# Shaping a minibinder against a bacterial EVE domain protein

A tyrosine, set between a proline and a histidine in a proline-rich loop, is the most distinctive residue at this site on a bacterial EVE domain-containing protein, our target. The binder is a helical miniprotein of 93 residues. All structures and outcomes here are computed, so each change in binding is a prediction rather than a measurement.

Target sequence: MTSPSSATPRHWLMKSEPEECSIDDALAAPGATVPWTGVRNYQARNFMRDGMQVGDGVLFYHSSCAEPGIVGIARVASGTRADPTQFDPASPYHDPKSPPDAPRWLLLDVQALRKTRLLGLPELRQHPELAELRVLQKGSRLSITPVDQAHWDRIMALLGTKA

Starting binder: MLRLKFFILERVEDLSPEELDILDKILEKMEMAQNNPDKAEFFEKRILKKVELLMNSKNKKVREYAKKLKSQIEDFFEEIAKAYKEYKKKKKQ

In silico complex, binder last:
């Protein structure tokens, strides 16, 4: 059938500070779809530009909060476009050095599909088959990271077995 | 900013990955505030909320670190506010 492409990730983990946009905020948005604004790291921008495709699976991850971890399932809902907050002087994400004719920063839309139980960092660490998951690595600070199929399947199983 | 960055980096061994993520966000927001000093108050509020997460750590060393970090962050934002006030005075003239 279709052969898996080891060079093209189909699943992603995307960090959001719940104070800025929680899984509940995303689900309440029109069509449960939010523009993923505010990415200001070039490698994360490059994942959006060069790797992410409409329909890719997304682990919605709450970060920099009291209970960090996976809290929802989402999907990529659009291709990339310029992130308008880079040009808005009222935005905390304003970048006065970004040229309007060659914007540095991009966004895409993410559609929240469902809220899950919290699958927090302590629980994720209890599973040796997830040891290589990028979010568990010391020094891994990217807000967008790829999730391979085996990790995705294991996480989905964990999310489905808790009652 | 460089002095605060070295202070933060020297304490990395005591922090969990979750706490390191918090510090990374603090540093990111401090850089954004330096680049957007008219929004410093917005960033300071957000940063101090994140420092509270560290002050509630179960690790006593992290709580002590967080108290020192809070003081240095407040000094950093005081310096930004002073510099911005001086910039606004020159622009009015």
């Amino acid at each position: 059938m279709t052969s898996p492409s080891s060079a093209t990730p189909r699943h992603w983990l995307m960090k959001s500070e719940p104070e800025e946009c929680s899984i509940d905020d995303a689900l309440a948005a029109p069509g449960a779809t939010v523009p993923w604004t505010g990415v200001r790291n070039y490698q994360a921008r490059n994942f959006m530009r060069d790797g992410m495709q409409v329909g890719d699976g997304v682990l919605f991850y709450h970060s920099s909060c009291a209970e960090p971890g996976i809290v929802g399932i989402a999907r990529v809902a659009s291709g990339t476009r310029a992130d308008p907050t880079q040009f808005d002087p009222a935005s905390p994400y304003h970048d006065p050095k970004s040229p309007p004719d060659a914007p540095r920063w991009l966004l895409l839309d993410v559609q929240a599909l469902r809220k899950t139980r919290l699958l927090g960092l302590p629980e994720l660490r209890q599973h040796p088959e997830l040891a290589e998951l990028r979010v568990l690595q010391k020094g891994s600070r990217l807000s967008i990271t790829p999730v391979d199929q085996a990790h995705w399947d294991r996480i989905m199983a964990l999310l489905g077995t808790k009652a | 900013m460089l002095r605060l960055k070295f202070f933060i980096l020297e304490r990395v061994e005591d922090l969990s990955p979750e706490e390191l993520d918090i510090l990374d966000k603090i540093l990111e927001k401090m850089e954004m505030a330096q680049n957007n000093p008219d929004k410093a108050e917005f960033f300071e509020k957000r940063i101090l909320k994140k420092v509270e997460l560290l002050m509630n750590s179960k690790n006593k060393k992290v709580r002590e670190y967080a108290k020192k970090l809070k003081s240095q962050i407040e000094d950093f934002f005081e310096e930004i506010a002073k510099a911005y006030k001086e910039y606004k005075k020159k622009k009015k003239q």

Each round makes replacements in the parent, the best binder so far, and is judged against it. The starting binder has no reliably predicted position on the target.

## Round 1: p.Met32Tyr, p.Phe43Ile, p.Arg46Tyr and p.Leu53Phe

With p.Met32Tyr in helix 2 and p.Phe43Ile, p.Arg46Tyr and p.Leu53Phe in helix 3, the modelled interface deteriorates. Neither design docks convincingly, so contacts cannot explain the loss or single out a replacement. The parent stays.

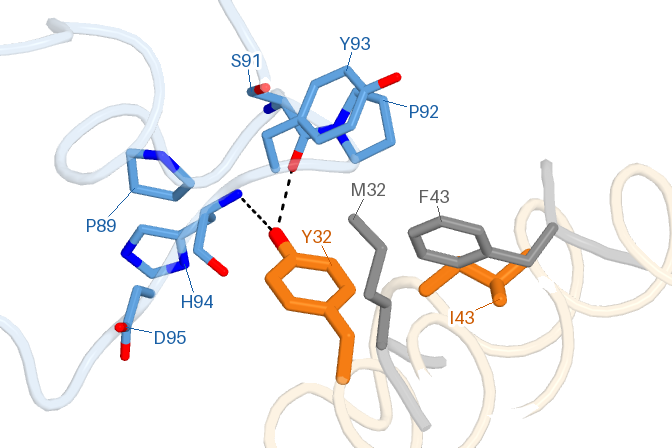
Replacements p.Met32Tyr and p.Phe43Ile with target Pro92, Tyr93 and His94; in close-ups, old side chains are gray, new ones orange and target residues blue. Only one of the repeated predictions is pictured each time, with dashes for its possible hydrogen bonds; some don't hold up in repeat predictions, and the text doesn't count them.

## Round 2: p.Lys39Leu

The loop replacement p.Lys39Leu leaves the modelled interface essentially unchanged. It trades a positive charge for a hydrophobic side chain, but the binder's placement remains uncertain. It is not kept.

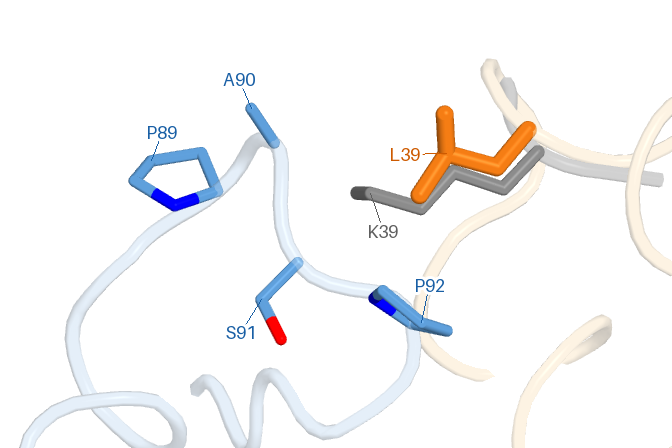
Replacement p.Lys39Leu with target Pro89, Ala90, Ser91 and Pro92.

## Round 3: p.Asp24Glu, p.Met32Ile, p.Asn36Ile and p.Asp38Leu

Combining p.Asp24Glu and p.Met32Ile in helix 2 with p.Asn36Ile and p.Asp38Leu in the following loop makes the modelled interface deteriorate. The loop becomes more hydrophobic, yet there is still no dependable pose to interpret. The set is discarded.

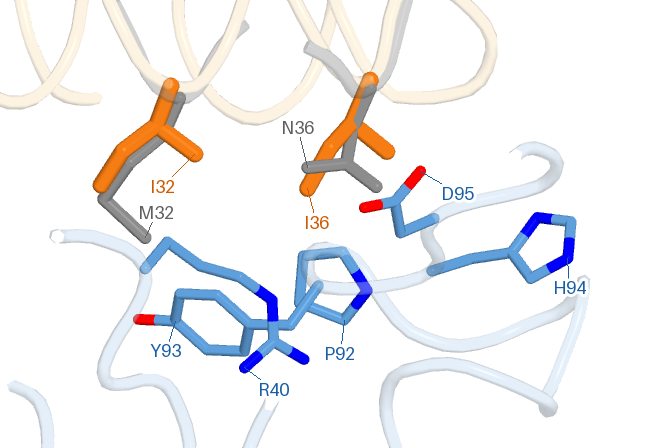
Replacements p.Asn36Ile and p.Met32Ile with target Arg40, Tyr93 and His94, the old binder superposed on the new pose.

## Round 4: p.Val12Tyr, p.Lys25Arg, p.Met32Leu and p.Glu41Asp

Together, p.Val12Tyr in helix 1, p.Lys25Arg and p.Met32Leu in helix 2, and p.Glu41Asp in helix 3 improve the modelled interface. The binder now has a credible pose. Its Tyr12 rests against target Gly139, and its Leu32 meets the ring of target Tyr93, a natural hydrophobic pairing. Binder Arg25 grazes target Glu17, Ser64 and Arg141, while binder Asp41 makes no consistent contact. No single replacement can take the credit, and all four enter the new parent.

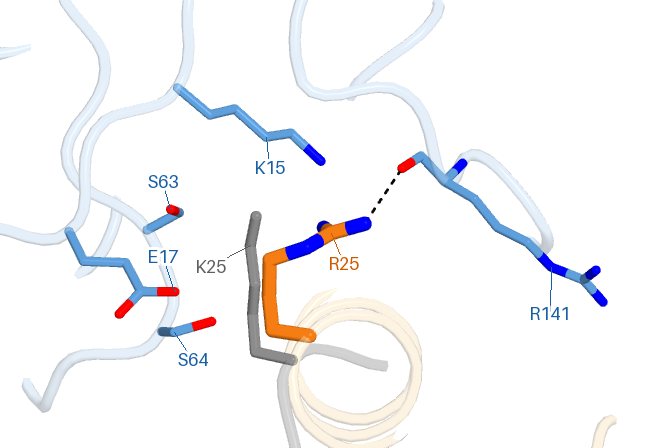
Replacement p.Lys25Arg with target Lys15, Glu17, Ser64 and Arg141.

## Round 5: p.Asp24Glu

On its own, p.Asp24Glu in helix 2 makes no appreciable difference to the modelled interface. Both acids pack against target Arg141 and form a salt bridge with it, suggesting that this flexible partner accommodates either length. Binder Tyr12 also gains a backbone hydrogen bond to target Lys138. The parent retains Asp24.

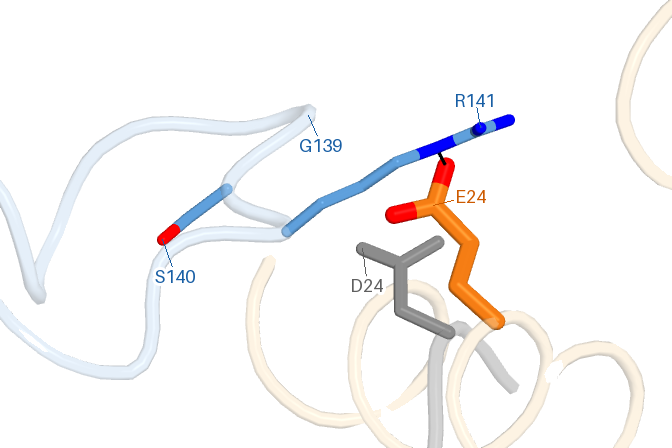
Replacement p.Asp24Glu with target Gly139, Ser140 and Arg141.

## Round 6: p.Arg25His

The modelled interface deteriorates with p.Arg25His in helix 2. Where arginine made only glancing contact, histidine packs against target Glu17 and Ser64 and hydrogen-bonds to target Ser63. Binder Arg46 and Lys50 gain contacts too, but binder Pro17 leaves target Lys138, and binder Asp21 loses its hydrogen bond to target Ser64. Those losses, or the weaker positive charge near target Glu17, may outweigh the gains. Arg25 stays in the binder.

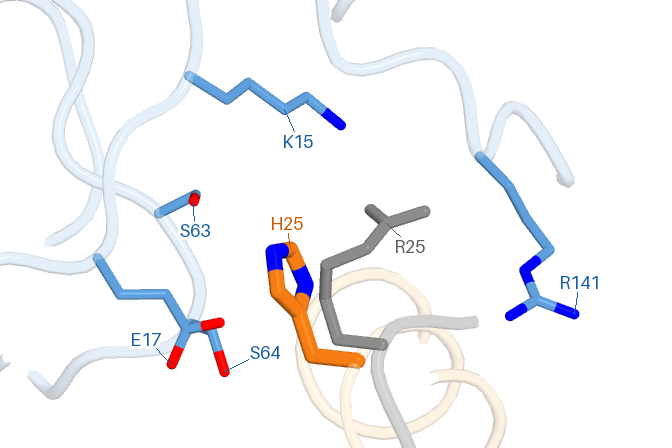
Replacement p.Arg25His with target Glu17, Ser63, Ser64 and Arg141.

## Round 7: p.Arg46Leu

After p.Arg46Leu in helix 3, the modelled interface deteriorates. The arginine forms a salt bridge with target Glu19, whereas leucine merely brushes target Glu20. Binder Lys49 also loses its bridge to target Glu19, although binder Lys50 gains a hydrogen bond to the backbone of target Ser64. A hydrocarbon side chain seems ill suited to this acidic patch, and the parent stands.

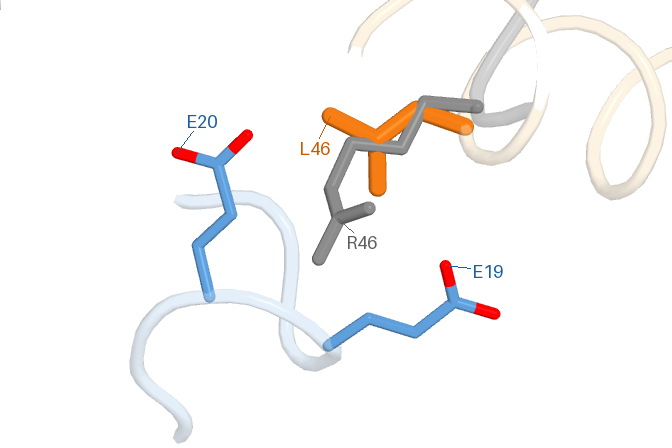
Replacement p.Arg46Leu with target Glu19 and Glu20.

## Round 8: p.Phe42Ile

With p.Phe42Ile in helix 3, the modelled interface deteriorates sharply. The phenylalanine lies against target Pro92, a common ring-on-ring arrangement, but the variant cannot be placed reliably at all. Isoleucine branches next to the backbone and may disturb the local helix, though no contacts remain to test that idea. The replacement is dropped.

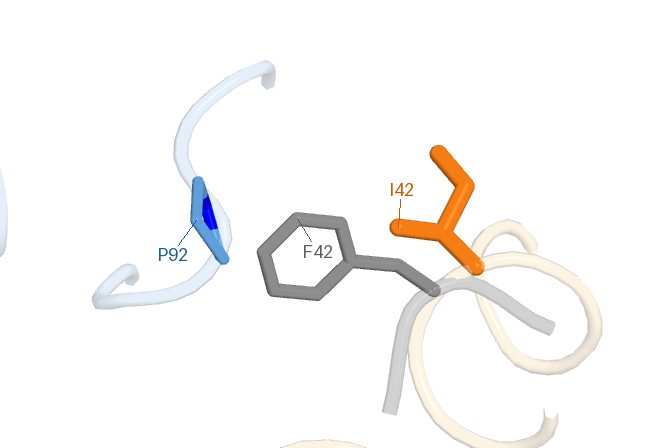
Replacement p.Phe42Ile with target Pro92.

## Round 9: p.Arg46Lys

The replacement p.Arg46Lys in helix 3 causes the modelled interface to deteriorate. Lysine preserves the charge but only skims target Glu19 and Glu20, without the salt bridge. Binder Leu15 and Pro17 also lose their contacts with target Lys138. Charge alone appears insufficient; arginine's reach and broad guanidinium group may matter. The binder keeps Arg46.

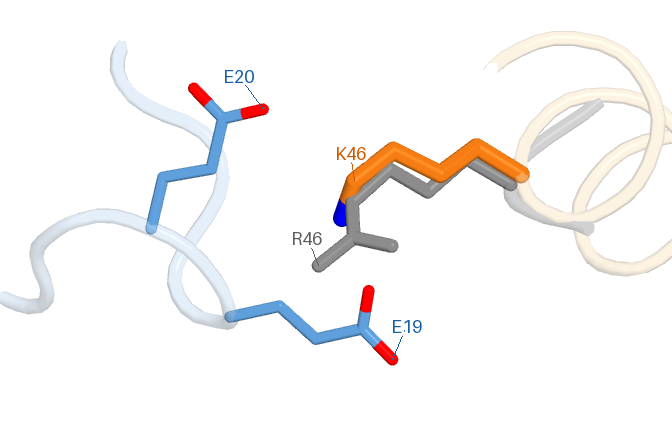
Replacement p.Arg46Lys with target Glu19 and Glu20.

## Round 10: p.Tyr12Val

Reverting helix 1 with p.Tyr12Val leaves the modelled interface about level. Valine gives up the packing against target Gly139, so the tyrosine ring is probably not essential to the gain in round 4. The hydrogen bond from binder Asp21 to target Ser64 and the bridge from binder Arg46 to target Glu19 also vanish, a caution against explaining earlier losses by either bond alone. The parent keeps Tyr12.

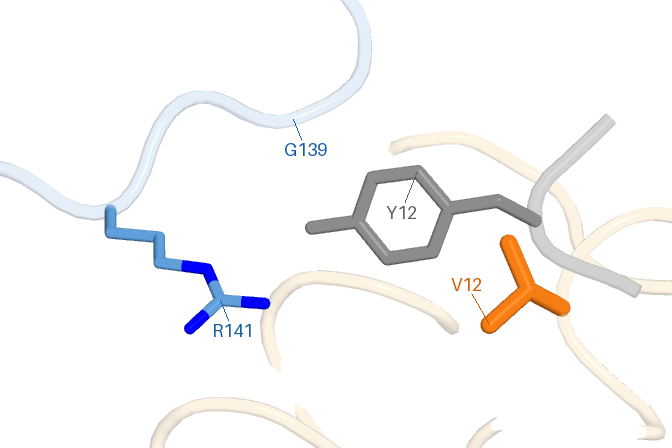
Replacement p.Tyr12Val with target Gly139 and Arg141.

## Round 11: p.Lys39Leu

The loop replacement p.Lys39Leu returns on the current parent, and the modelled interface improves. Lysine hydrogen-bonds to the backbone of target Pro89 and packs against target Ala90 and Ser91; leucine only lightly touches the target stretch from Pro89 to Pro92. These contacts do not explain the gain, though a nonpolar side chain may suit this uncharged stretch. The contrast with round 2 shows that a replacement's effect can depend on its background. Leu39 joins the parent.

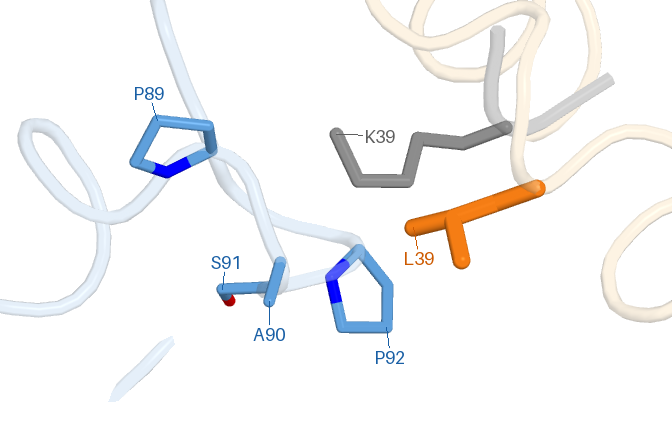
Replacement p.Lys39Leu with target Pro89, Ala90, Ser91 and Pro92.

## Round 12: p.Asp24Asn

Under p.Asp24Asn in helix 2, the modelled interface deteriorates. Both side chains pack against target Arg141, and they are similar in shape, but asparagine is neutral. Since glutamate is tolerated in round 5, attraction between opposite charges is the likely difference. The binder retains Asp24.

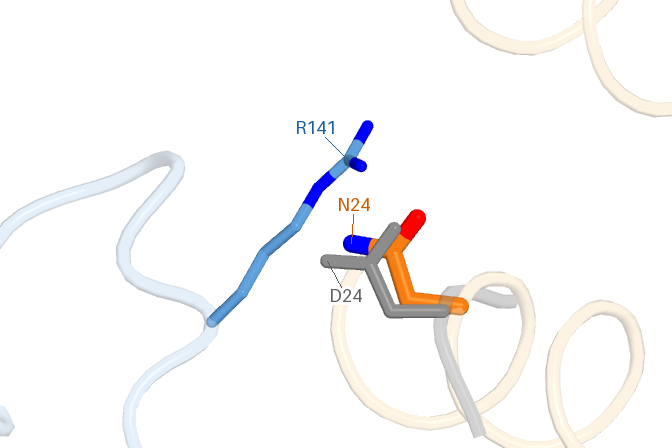
Replacement p.Asp24Asn with target Arg141.

## Round 13: p.Pro17Val

Introducing p.Pro17Val near the start of helix 2 improves the modelled interface greatly. Proline packs against target Lys138; valine keeps that contact and also reaches target Leu121. Binder Leu20 now packs against target Arg141, while binder Tyr12 and Asp21 gain backbone hydrogen bonds to target Lys138 and Ser64, respectively. Added hydrophobic contact and release from proline's rigid ring plausibly let the helix seat better. This design becomes the parent.

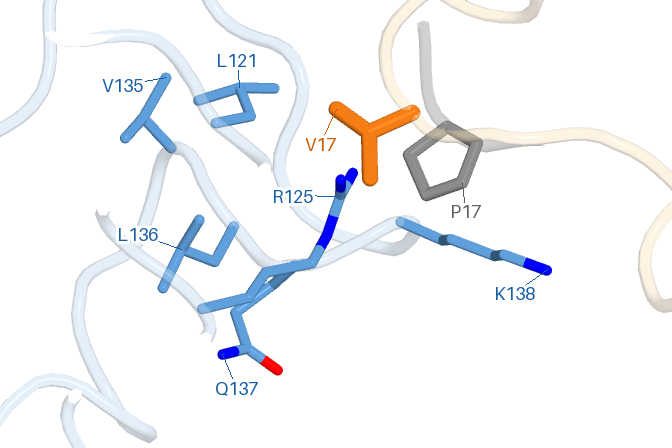
Replacement p.Pro17Val with target Leu121, Leu136 and Lys138.

## Round 14: p.Leu39His

The modelled interface deteriorates when p.Leu39His enters the loop. Histidine engages more closely than leucine, packing against target Ala90, Ser91 and Pro92 and hydrogen-bonding to the Ala90 backbone. Elsewhere, binder Val17 and Leu32 gain packing, but the backbone bonds from round 13 disappear, binder Asn35 leaves target Pro96, and binder Arg25 approaches the like charge of target Lys15. A closer local fit may pull the rest out of register. The parent keeps Leu39.

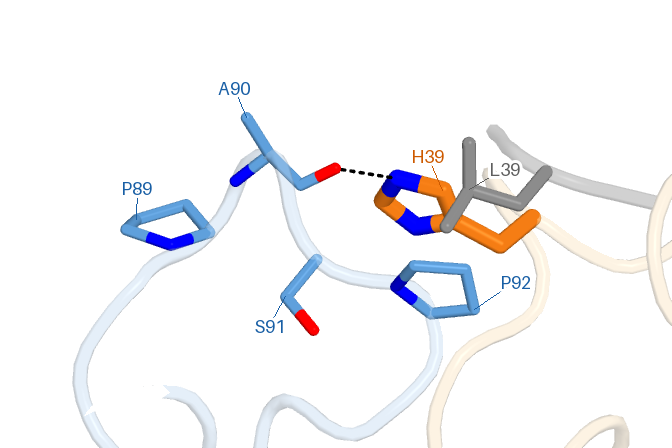
Replacement p.Leu39His with target Ala90, Ser91 and Pro92.

## Round 15: p.Phe42Leu

With p.Phe42Leu in helix 3, the modelled interface holds steady. Leucine does not sustain the contact with target Pro92, and binder Arg46 loses hold of target Glu19, while binder Lys50 gains packing against target Ser64. Lost ring contact alone is therefore unlikely to explain round 8; isoleucine's shape is a better suspect, although the parents differ. The binder retains Phe42.

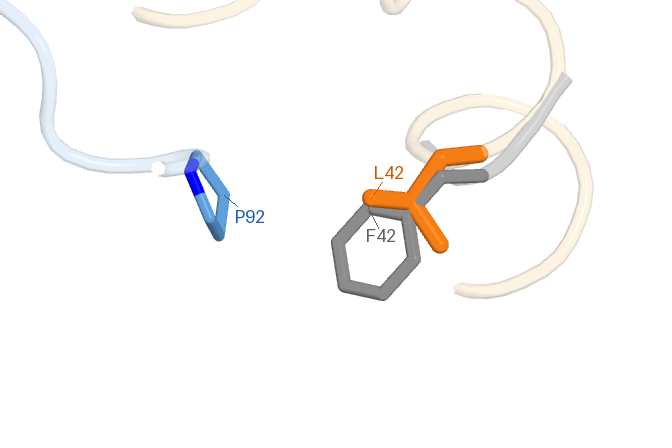
Replacement p.Phe42Leu with target Pro92.

## What this target wants from a binder

The best design comes from round 13 and carries p.Val12Tyr, p.Pro17Val, p.Lys25Arg, p.Met32Leu, p.Lys39Leu and p.Glu41Asp. Its modelled interface is confidently placed and greatly improved over the start.

Final binder: MLRLKFFILERYEDLSVEELDILDRILEKMELAQNNPDLADFFEKRILKKVELLMNSKNKKVREYAKKLKSQIEDFFEEIAKAYKEYKKKKKQ

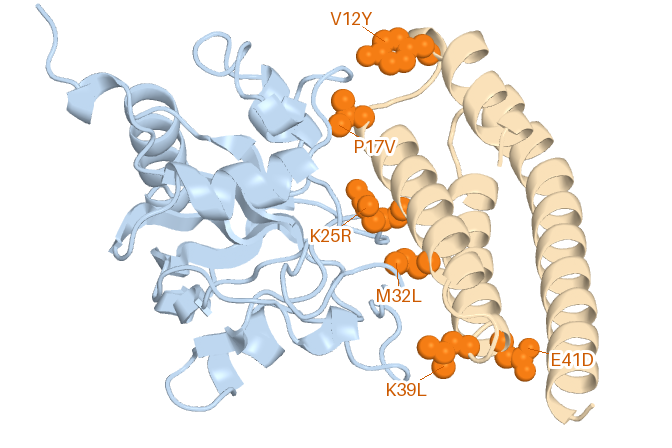
The final complex, with the target pale blue, the binder pale orange and side chains that differ from the start as orange spheres.

The predictions favor valine at binder position 17, against target Leu121 and Lys138, with the backbone of binder residues 12, 13 and 15 hydrogen-bonding to that lysine. They favor an acid at binder position 24, facing target Arg141, and arginine at positions 25 and 46, beside target Glu17 and Glu19, respectively. Untested salt bridges extend this charge matching: binder Glu18 and Asp21 pair with target Arg125 and Lys15, and binder Lys29, Lys49 and Lys50 meet the target's acidic loop.

Along the target's proline-rich loop, the predictions favor nonpolar side chains: leucine at binder position 39, and phenylalanine or leucine at 42. Binder Leu32 on target Tyr93 and binder Phe43 on target Pro92 fit this pattern, though neither is tested alone.

The choices to avoid in the binder, by these predictions, are proline at 17, asparagine at 24, histidine at 25, lysine or histidine at 39, leucine or lysine at 46, and especially isoleucine at 42.